Nanobody design against a bacterial argininosuccinate lyase

The nanobody covers an exposed strand of its target and the loops beside it, a surface where hydrophobic side chains lie among acidic ones. The target is a bacterial argininosuccinate lyase, possibly just one domain of it. All structures and binding effects described here are computed, and none has been measured.

Target sequence: MKTLISAALVLGALAVHSPAQAEDLEFLLYNDSSSDLVEFNISPASSGDWENDLLEGGYLAPGYEIGVDIADGLTTCIYDIRGIFADGSEAEDFGLNLCDLGEYTFTD

Starting nanobody: QVKLQESGGGLVQPGESLTLSCAVSVRDFIINTMGWYRQAPGKQREMVASISIDGDTKYLDSVKGRFTVSRDNTKNTVKLQMNSLKPEDTAIYYCNAKHLGPPATLSYWGQGTQVTVSS

Folding the sequences together gives this model.
Amino acid sequence: MKTLISAALVLGALAVHSPAQAEDLEFLLYNDSSSDLVEFNISPASSGDWENDLLEGGYLAPGYEIGVDIADGLTTCIYDIRGIFADGSEAEDFGLNLCDLGEYTFTD
Amino acid sequence: QVKLQESGGGLVQPGESLTLSCAVSVRDFIINTMGWYRQAPGKQREMVASISIDGDTKYLDSVKGRFTVSRDNTKNTVKLQMNSLKPEDTAIYYCNAKHLGPPATLSYWGQGTQVTVSS
Repeated sequence: MKTLISAALVLGALAVHSPAQAEDLEFLLYNDSSSDLVEFNISPASSGDWENDLLEGGYLAPGYEIGVDIADGLTTCIYDIRGIFADGSEAEDFGLNLCDLGEYTFTD
Repeated sequence: QVKLQESGGGLVQPGESLTLSCAVSVRDFIINTMGWYRQAPGKQREMVASISIDGDTKYLDSVKGRFTVSRDNTKNTVKLQMNSLKPEDTAIYYCNAKHLGPPATLSYWGQGTQVTVSS
């Protein structure tokens, strides 16, 4: 299965304050694909490397969601995202503005 | 997959008590904080009570002294004892489990259980 990252923008629904000194980026991660999400990576767009798997060896089953609150101390809004799925597929989305994003959805 | 199973909601009269329970299904995954949030119609979701893995508790001011949160770390179960219930406690109550996995905190939510306190 080739899973493309699909951003269903739910504008501003997660009530965060102004991002002028934003250390926390909140969004809801939803798996609306047909395969378990087994690895989820997120890194600043300026980084050349993926960071640790946020799921830490767990998974997110189809039809399930989790809240993600990133507190890495950076002031950037621009991140890269990767999901790896149990069927061997992966999806990447580069240059996402997480300050504007309230929800992120993987689909088939 | 982390799954939350809530129980114990219902319809009660003012002054009565309810106990909410939530079982969190995990393997090899630390749940740092467990708790309860509520949302009344037309209002924002608010934290009601939370309890850390070390047993430290926090409460919404309006429920302090009436509600008691507890957890069983062996079973990954969180309970909310709600005493002296008032009509203003009417809401959907959501179980919440937080995993601190720097650089992020992951939040898992139950589907909610309705608590209704009639007049």

Numbering runs sequentially along each chain, without an antibody scheme. The binder's CDR3 loop pairs with the target strand and its end: P103, T105 and S107 make backbone hydrogen bonds to target A71, D69 and G67, respectively. Binder framework residues Q1 and K3 rest against target Y64. Each step mutates the best design so far, and only improvements are carried forward.

The thing to know about the first step, A104V with Y108N, is that it greatly weakens the predicted interaction. Beforehand, A104 sits against target L54 and Y108 against target I66. The variant cannot be placed reliably, so its contacts are unknown. Valine may crowd a tight space, or asparagine may be a poor substitute for an aromatic ring, but the pair does not separate these effects.

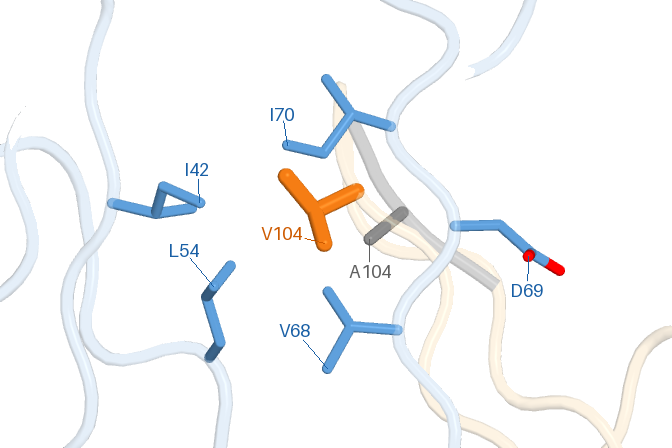
A104V beside target L54, V68 and I70, with the old side chain gray, the new one orange and target residues blue. In every panel, a dashed line is a polar contact in that particular model; the text follows the consensus of the predictions, so the two can differ.

Here's my read on A104G with T105N: a large loss in predicted affinity. Glycine removes the methyl group that meets target L54, while asparagine replaces the threonine paired with target D69. No dependable binding pose emerges. Both residues are less suited to a strand than those they replace, which may loosen the pairing.

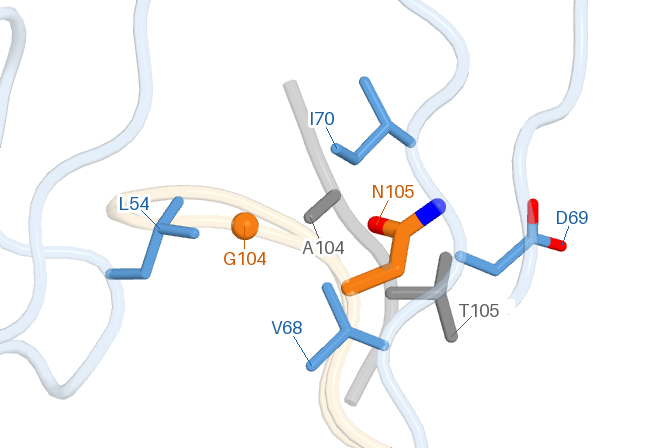
A104G and T105N laid onto the earlier design's pose, near target L54, V68 and D69.

Introduced into the starting design, H99K and P103G produce no net change in predicted binding and are not kept. Lysine trades histidine's hydrogen bond and packing with target E56 for a salt bridge. Glycine preserves the backbone bond to target A71 but gives up proline's contact with target D72. The mutations may each be neutral, or they may cancel.

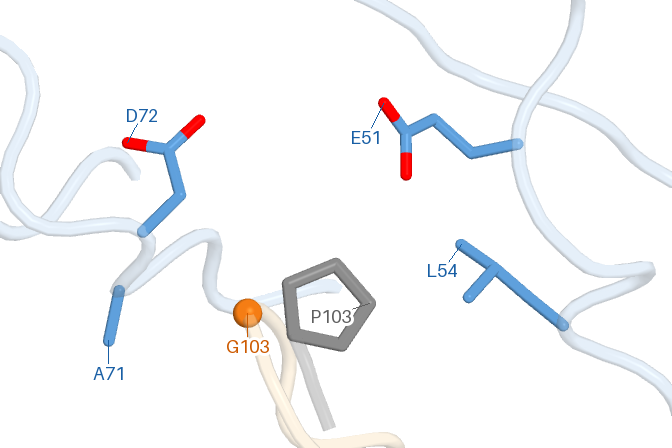
P103G near target A71 and D72.

Against the target, the H99R and G101I form is predicted to perform better than the starting design. Arginine replaces histidine's contacts at target E56 with hydrogen bonds to the backbone of target L55 and E56. Isoleucine settles against target L54, which glycine only grazed, and binder Q1 gains packing against target A61. Longer polar reach and added hydrophobic cover could both contribute. Both mutations are carried forward.

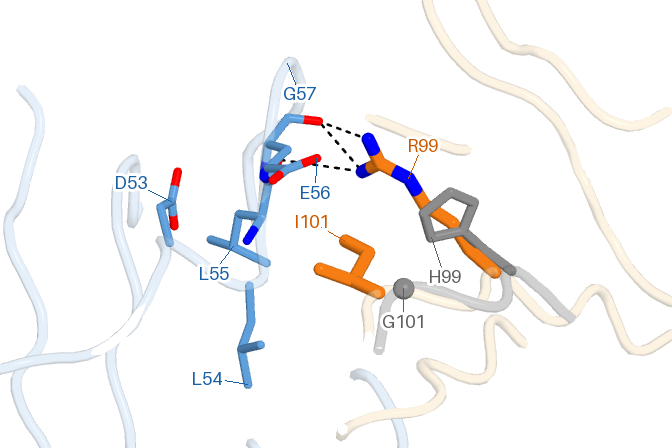
H99R and G101I beside target L54, L55 and E56.

What matters about R99F is that it weakens the modelled interaction. The hydrogen bonds to target L55 and E56 disappear, and phenylalanine finds no lasting partner. Binder P103 also loses touch with target D72. This single mutation shows that arginine outperforms phenylalanine here, probably because an acidic loop with available backbone oxygens suits a hydrogen bond donor.

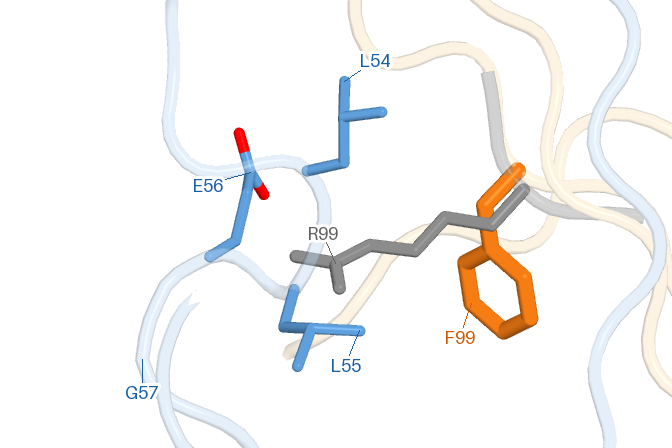
R99F beside target L55, E56 and G57.

My read on T105N alone is a loss in predicted affinity. The backbone bond to target D69 survives, and the gains and losses elsewhere offer no clear explanation. Threonine branches at its beta carbon and favors an extended backbone, so it may hold this segment in shape better than asparagine.

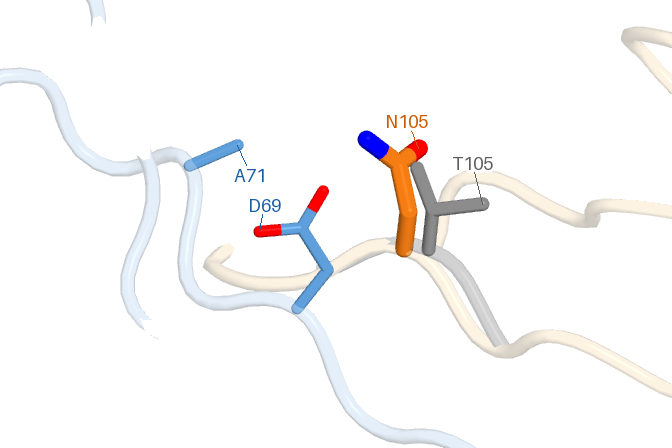
T105N near target D69 and A71.

Introduced into the best design so far, R99N and I101L produce a large loss in computed binding, with no trustworthy pose. Asparagine may be too short to reach the backbone of target L55 and E56 as arginine does. Leucine stays hydrophobic but changes the shape offered to target L54, so neither mutation can take the blame alone.

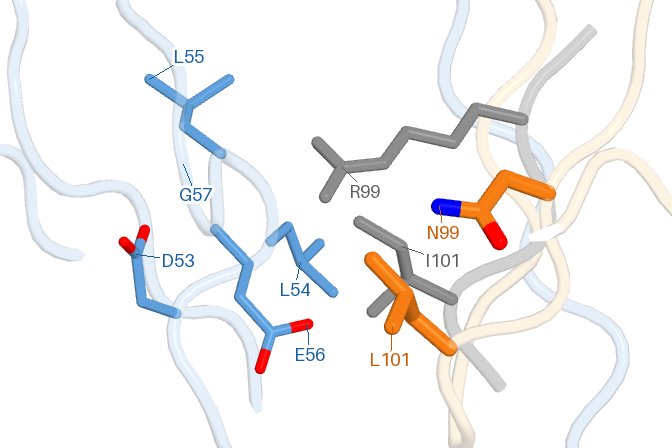
R99N and I101L near target L54, L55 and E56.

The P103F and S107P form is predicted to perform far worse than the best design so far. The original residues bond to the backbone of target A71 and G67, respectively, and the variant's placement is too uncertain to read. Proline lacks the amide hydrogen used in strand pairing, which makes S107P a plausible culprit, though the bulky phenylalanine may also interfere.

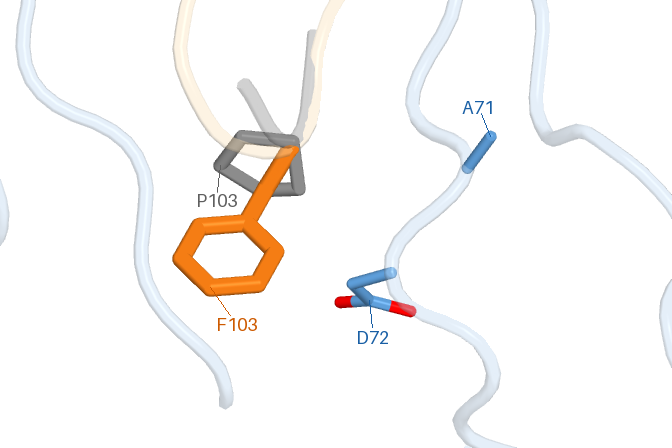
P103F laid onto the earlier design's pose, near target A71 and D72.

The thing to know about T105H is that it weakens the predicted interaction. Histidine retains the backbone bond to target D69 and adds contact with target A71, while binder R99 gains a salt bridge to target E56. These contacts do not explain the loss. Once again, threonine's preference for a strand may matter more.

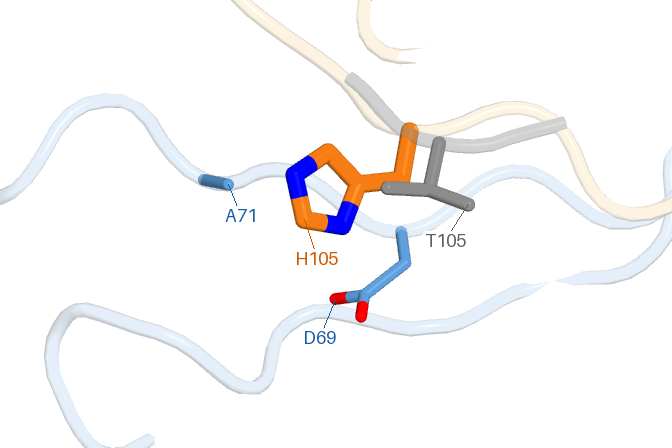
T105H beside target D69 and A71.

Here's my read on I101V with Y108H: probably no real difference in computed affinity. Valine still meets target L54 and also touches E56, while histidine takes over tyrosine's contact with target I66. Binder F29 and R99 gain interactions with target E56, but binder Q1 loses its bond to target Y59. These similar side chains seem to preserve the main packing, and neither is kept.

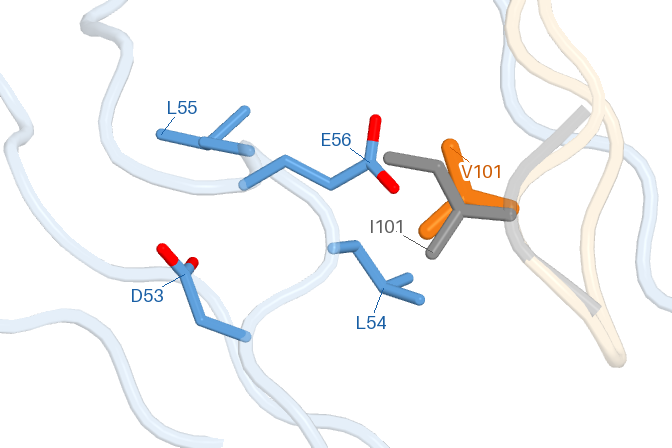
I101V near target L54 and E56.

Added to the best design so far, D28R and R99A produce a large loss in predicted binding. In CDR1, D28 only brushes target G57, and its arginine replacement makes no persistent contact. Alanine at 99 forfeits the bonds to target L55 and E56. The result agrees with R99F and suggests that placement matters more than positive charge alone, although D28R may share responsibility.

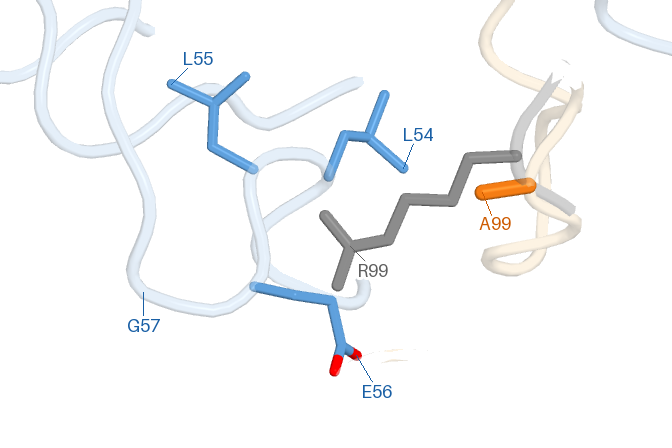
R99A beside target L55, E56 and G57.

Against the target, the R99K and L106S form is expected to perform far worse than the best design so far. It yields no reliable pose. Serine removes the hydrophobic side chain lying on target I66 and V68, and lysine may not reproduce arginine's bonds to the loop. Lysine was tolerated in an earlier pair, so suspicion falls mainly on L106S, without proof.

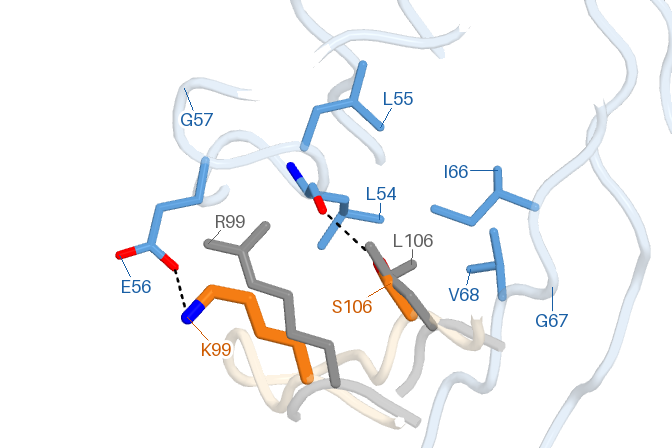
R99K and L106S near target E56, I66 and V68.

The point about S107H is that it weakens the modelled interaction. Like serine, histidine lies against target G67 and bonds to its backbone, so the contacts leave the loss unexplained. A small side chain may simply be easier to accommodate here.

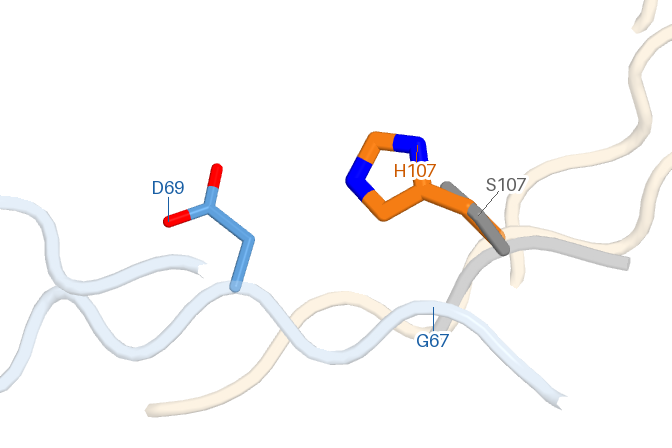
S107H beside target G67 and D69.

I read A104E as a loss in predicted affinity. Glutamate keeps alanine's contact with target L54 and reaches target I70, but brings its negative charge close to target E51. Repulsion, along with the cost of placing a charge among hydrophobic residues, probably outweighs the added packing.

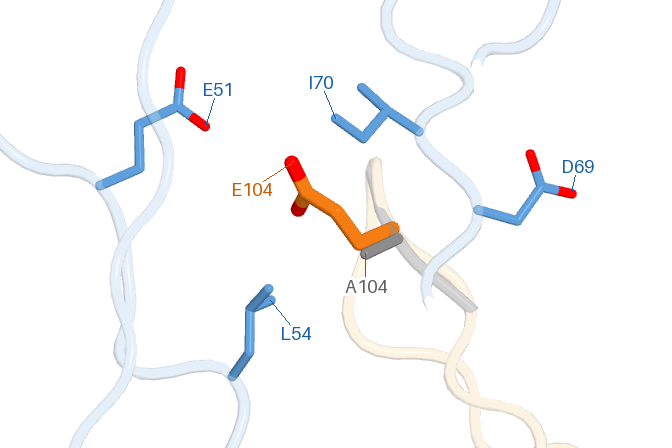
A104E among target E51, L54 and I70.

Introduced into the best design so far, L106I produces a gain in predicted binding and is carried forward. Isoleucine keeps leucine's contacts with target I66 and V68 and also reaches L54, while the backbone of binder P102 gains a bond to target N52. Moving the branch point appears to fit this hydrophobic patch better, and may also steady the strand.

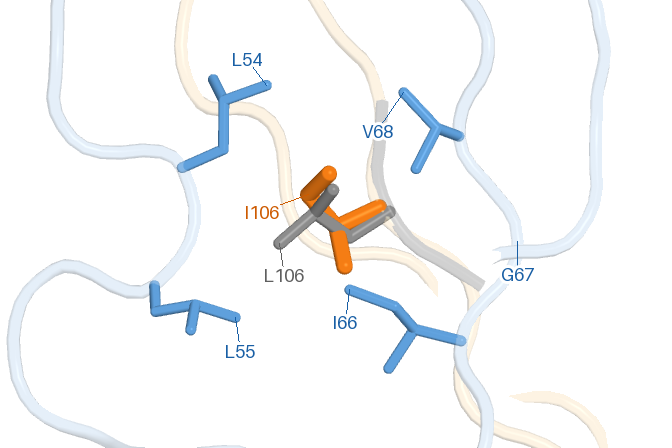
L106I among target L54, I66 and V68.

The I101F and P103G form is predicted to perform better than the design carrying L106I, and both mutations are kept. Phenylalanine takes isoleucine's place against target L54. Glycine retains the backbone bond to target A71, although the contact with target D72 and the bond from binder P102 to target N52 disappear. The ring may cover the leucine more fully, or glycine may let the loop relax, but neither effect is isolated.

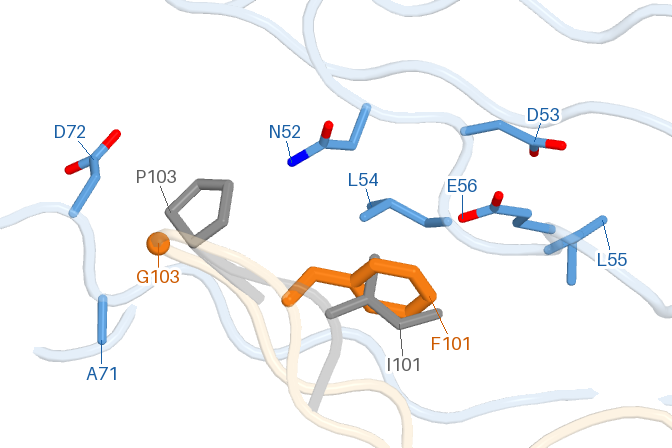
I101F and P103G near target L54, A71 and D72.

The thing to know about F101T with T105E is that it greatly weakens the computed interaction. Residue 101 leaves target L54 for E56. Glutamate at 105 keeps the backbone bond to target D69 but sets a like charge beside it, and binder Q1 loses its bond to target Y59. Lost hydrophobic cover and repulsion are both plausible causes.

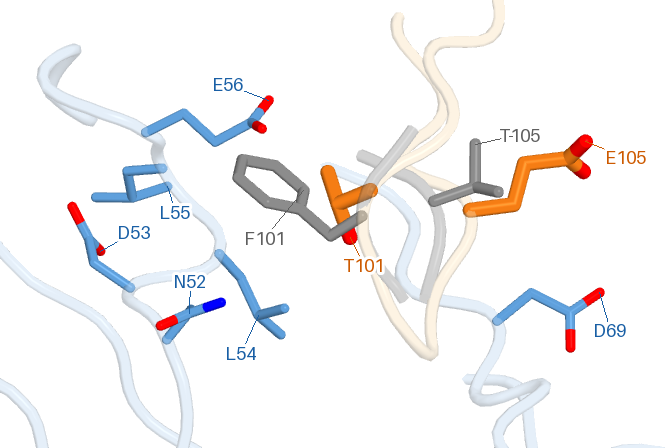
F101T and T105E near target L54, E56 and D69.

Here's my read on F101L with T105S: a loss in predicted affinity. Leucine still touches target L54 and serine still pairs with target D69. However, binder A104 loses contact with target L54, even as binder G103 gains a backbone bond to target D72. Losing the ring or threonine's branch may shift how CDR3 sits.

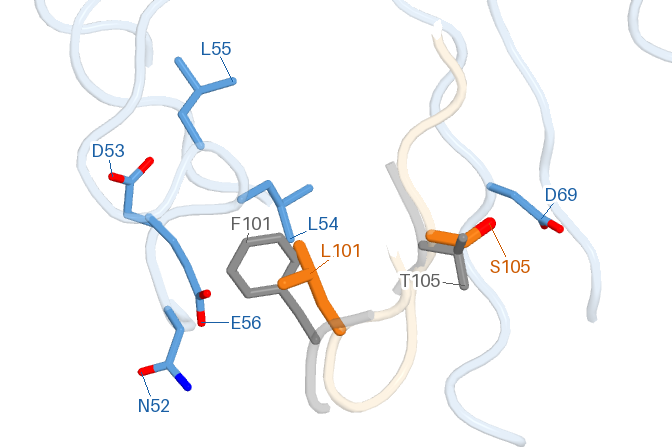
F101L and T105S near target L54 and D69.

The best design overall carries H99R, G101F, P103G and L106I, and is predicted to bind far better than the starting nanobody, with a confidently modelled interface.

Final sequence: QVKLQESGGGLVQPGESLTLSCAVSVRDFIINTMGWYRQAPGKQREMVASISIDGDTKYLDSVKGRFTVSRDNTKNTVKLQMNSLKPEDTAIYYCNAKRLFPGATISYWGQGTQVTVSS

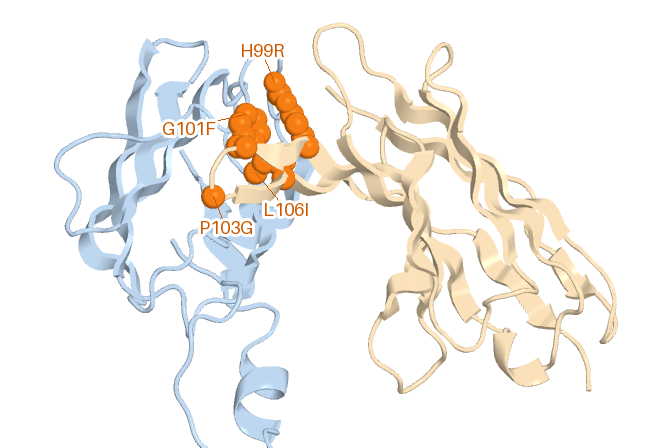
The whole final complex, with the target pale blue, the binder pale orange and side chains that differ from the start as orange spheres.

The predictions favor a CDR3 that pairs with the target's backbone through binder positions 103, 105 and 107. Glycine or proline serves at 103, threonine is preferred at 105, and serine does better than histidine at 107. Alongside that pairing, the binder should cover target L54, I66 and V68, with a hydrophobic residue such as phenylalanine at 101, alanine at 104, isoleucine at 106 and a ring at 108. Position 99 favors a hydrogen bond donor that reaches the loop around target E56, with arginine the best supported. Binder Q1, K3 and F29 complete the interface but are untested.

The predictions argue against acidic side chains near target E51 or D69, and against short or nonpolar ones at binder 99. Proline at 107 and small polar residues at 101, 106 or 108 also look unfavorable, although that evidence comes only from paired mutations.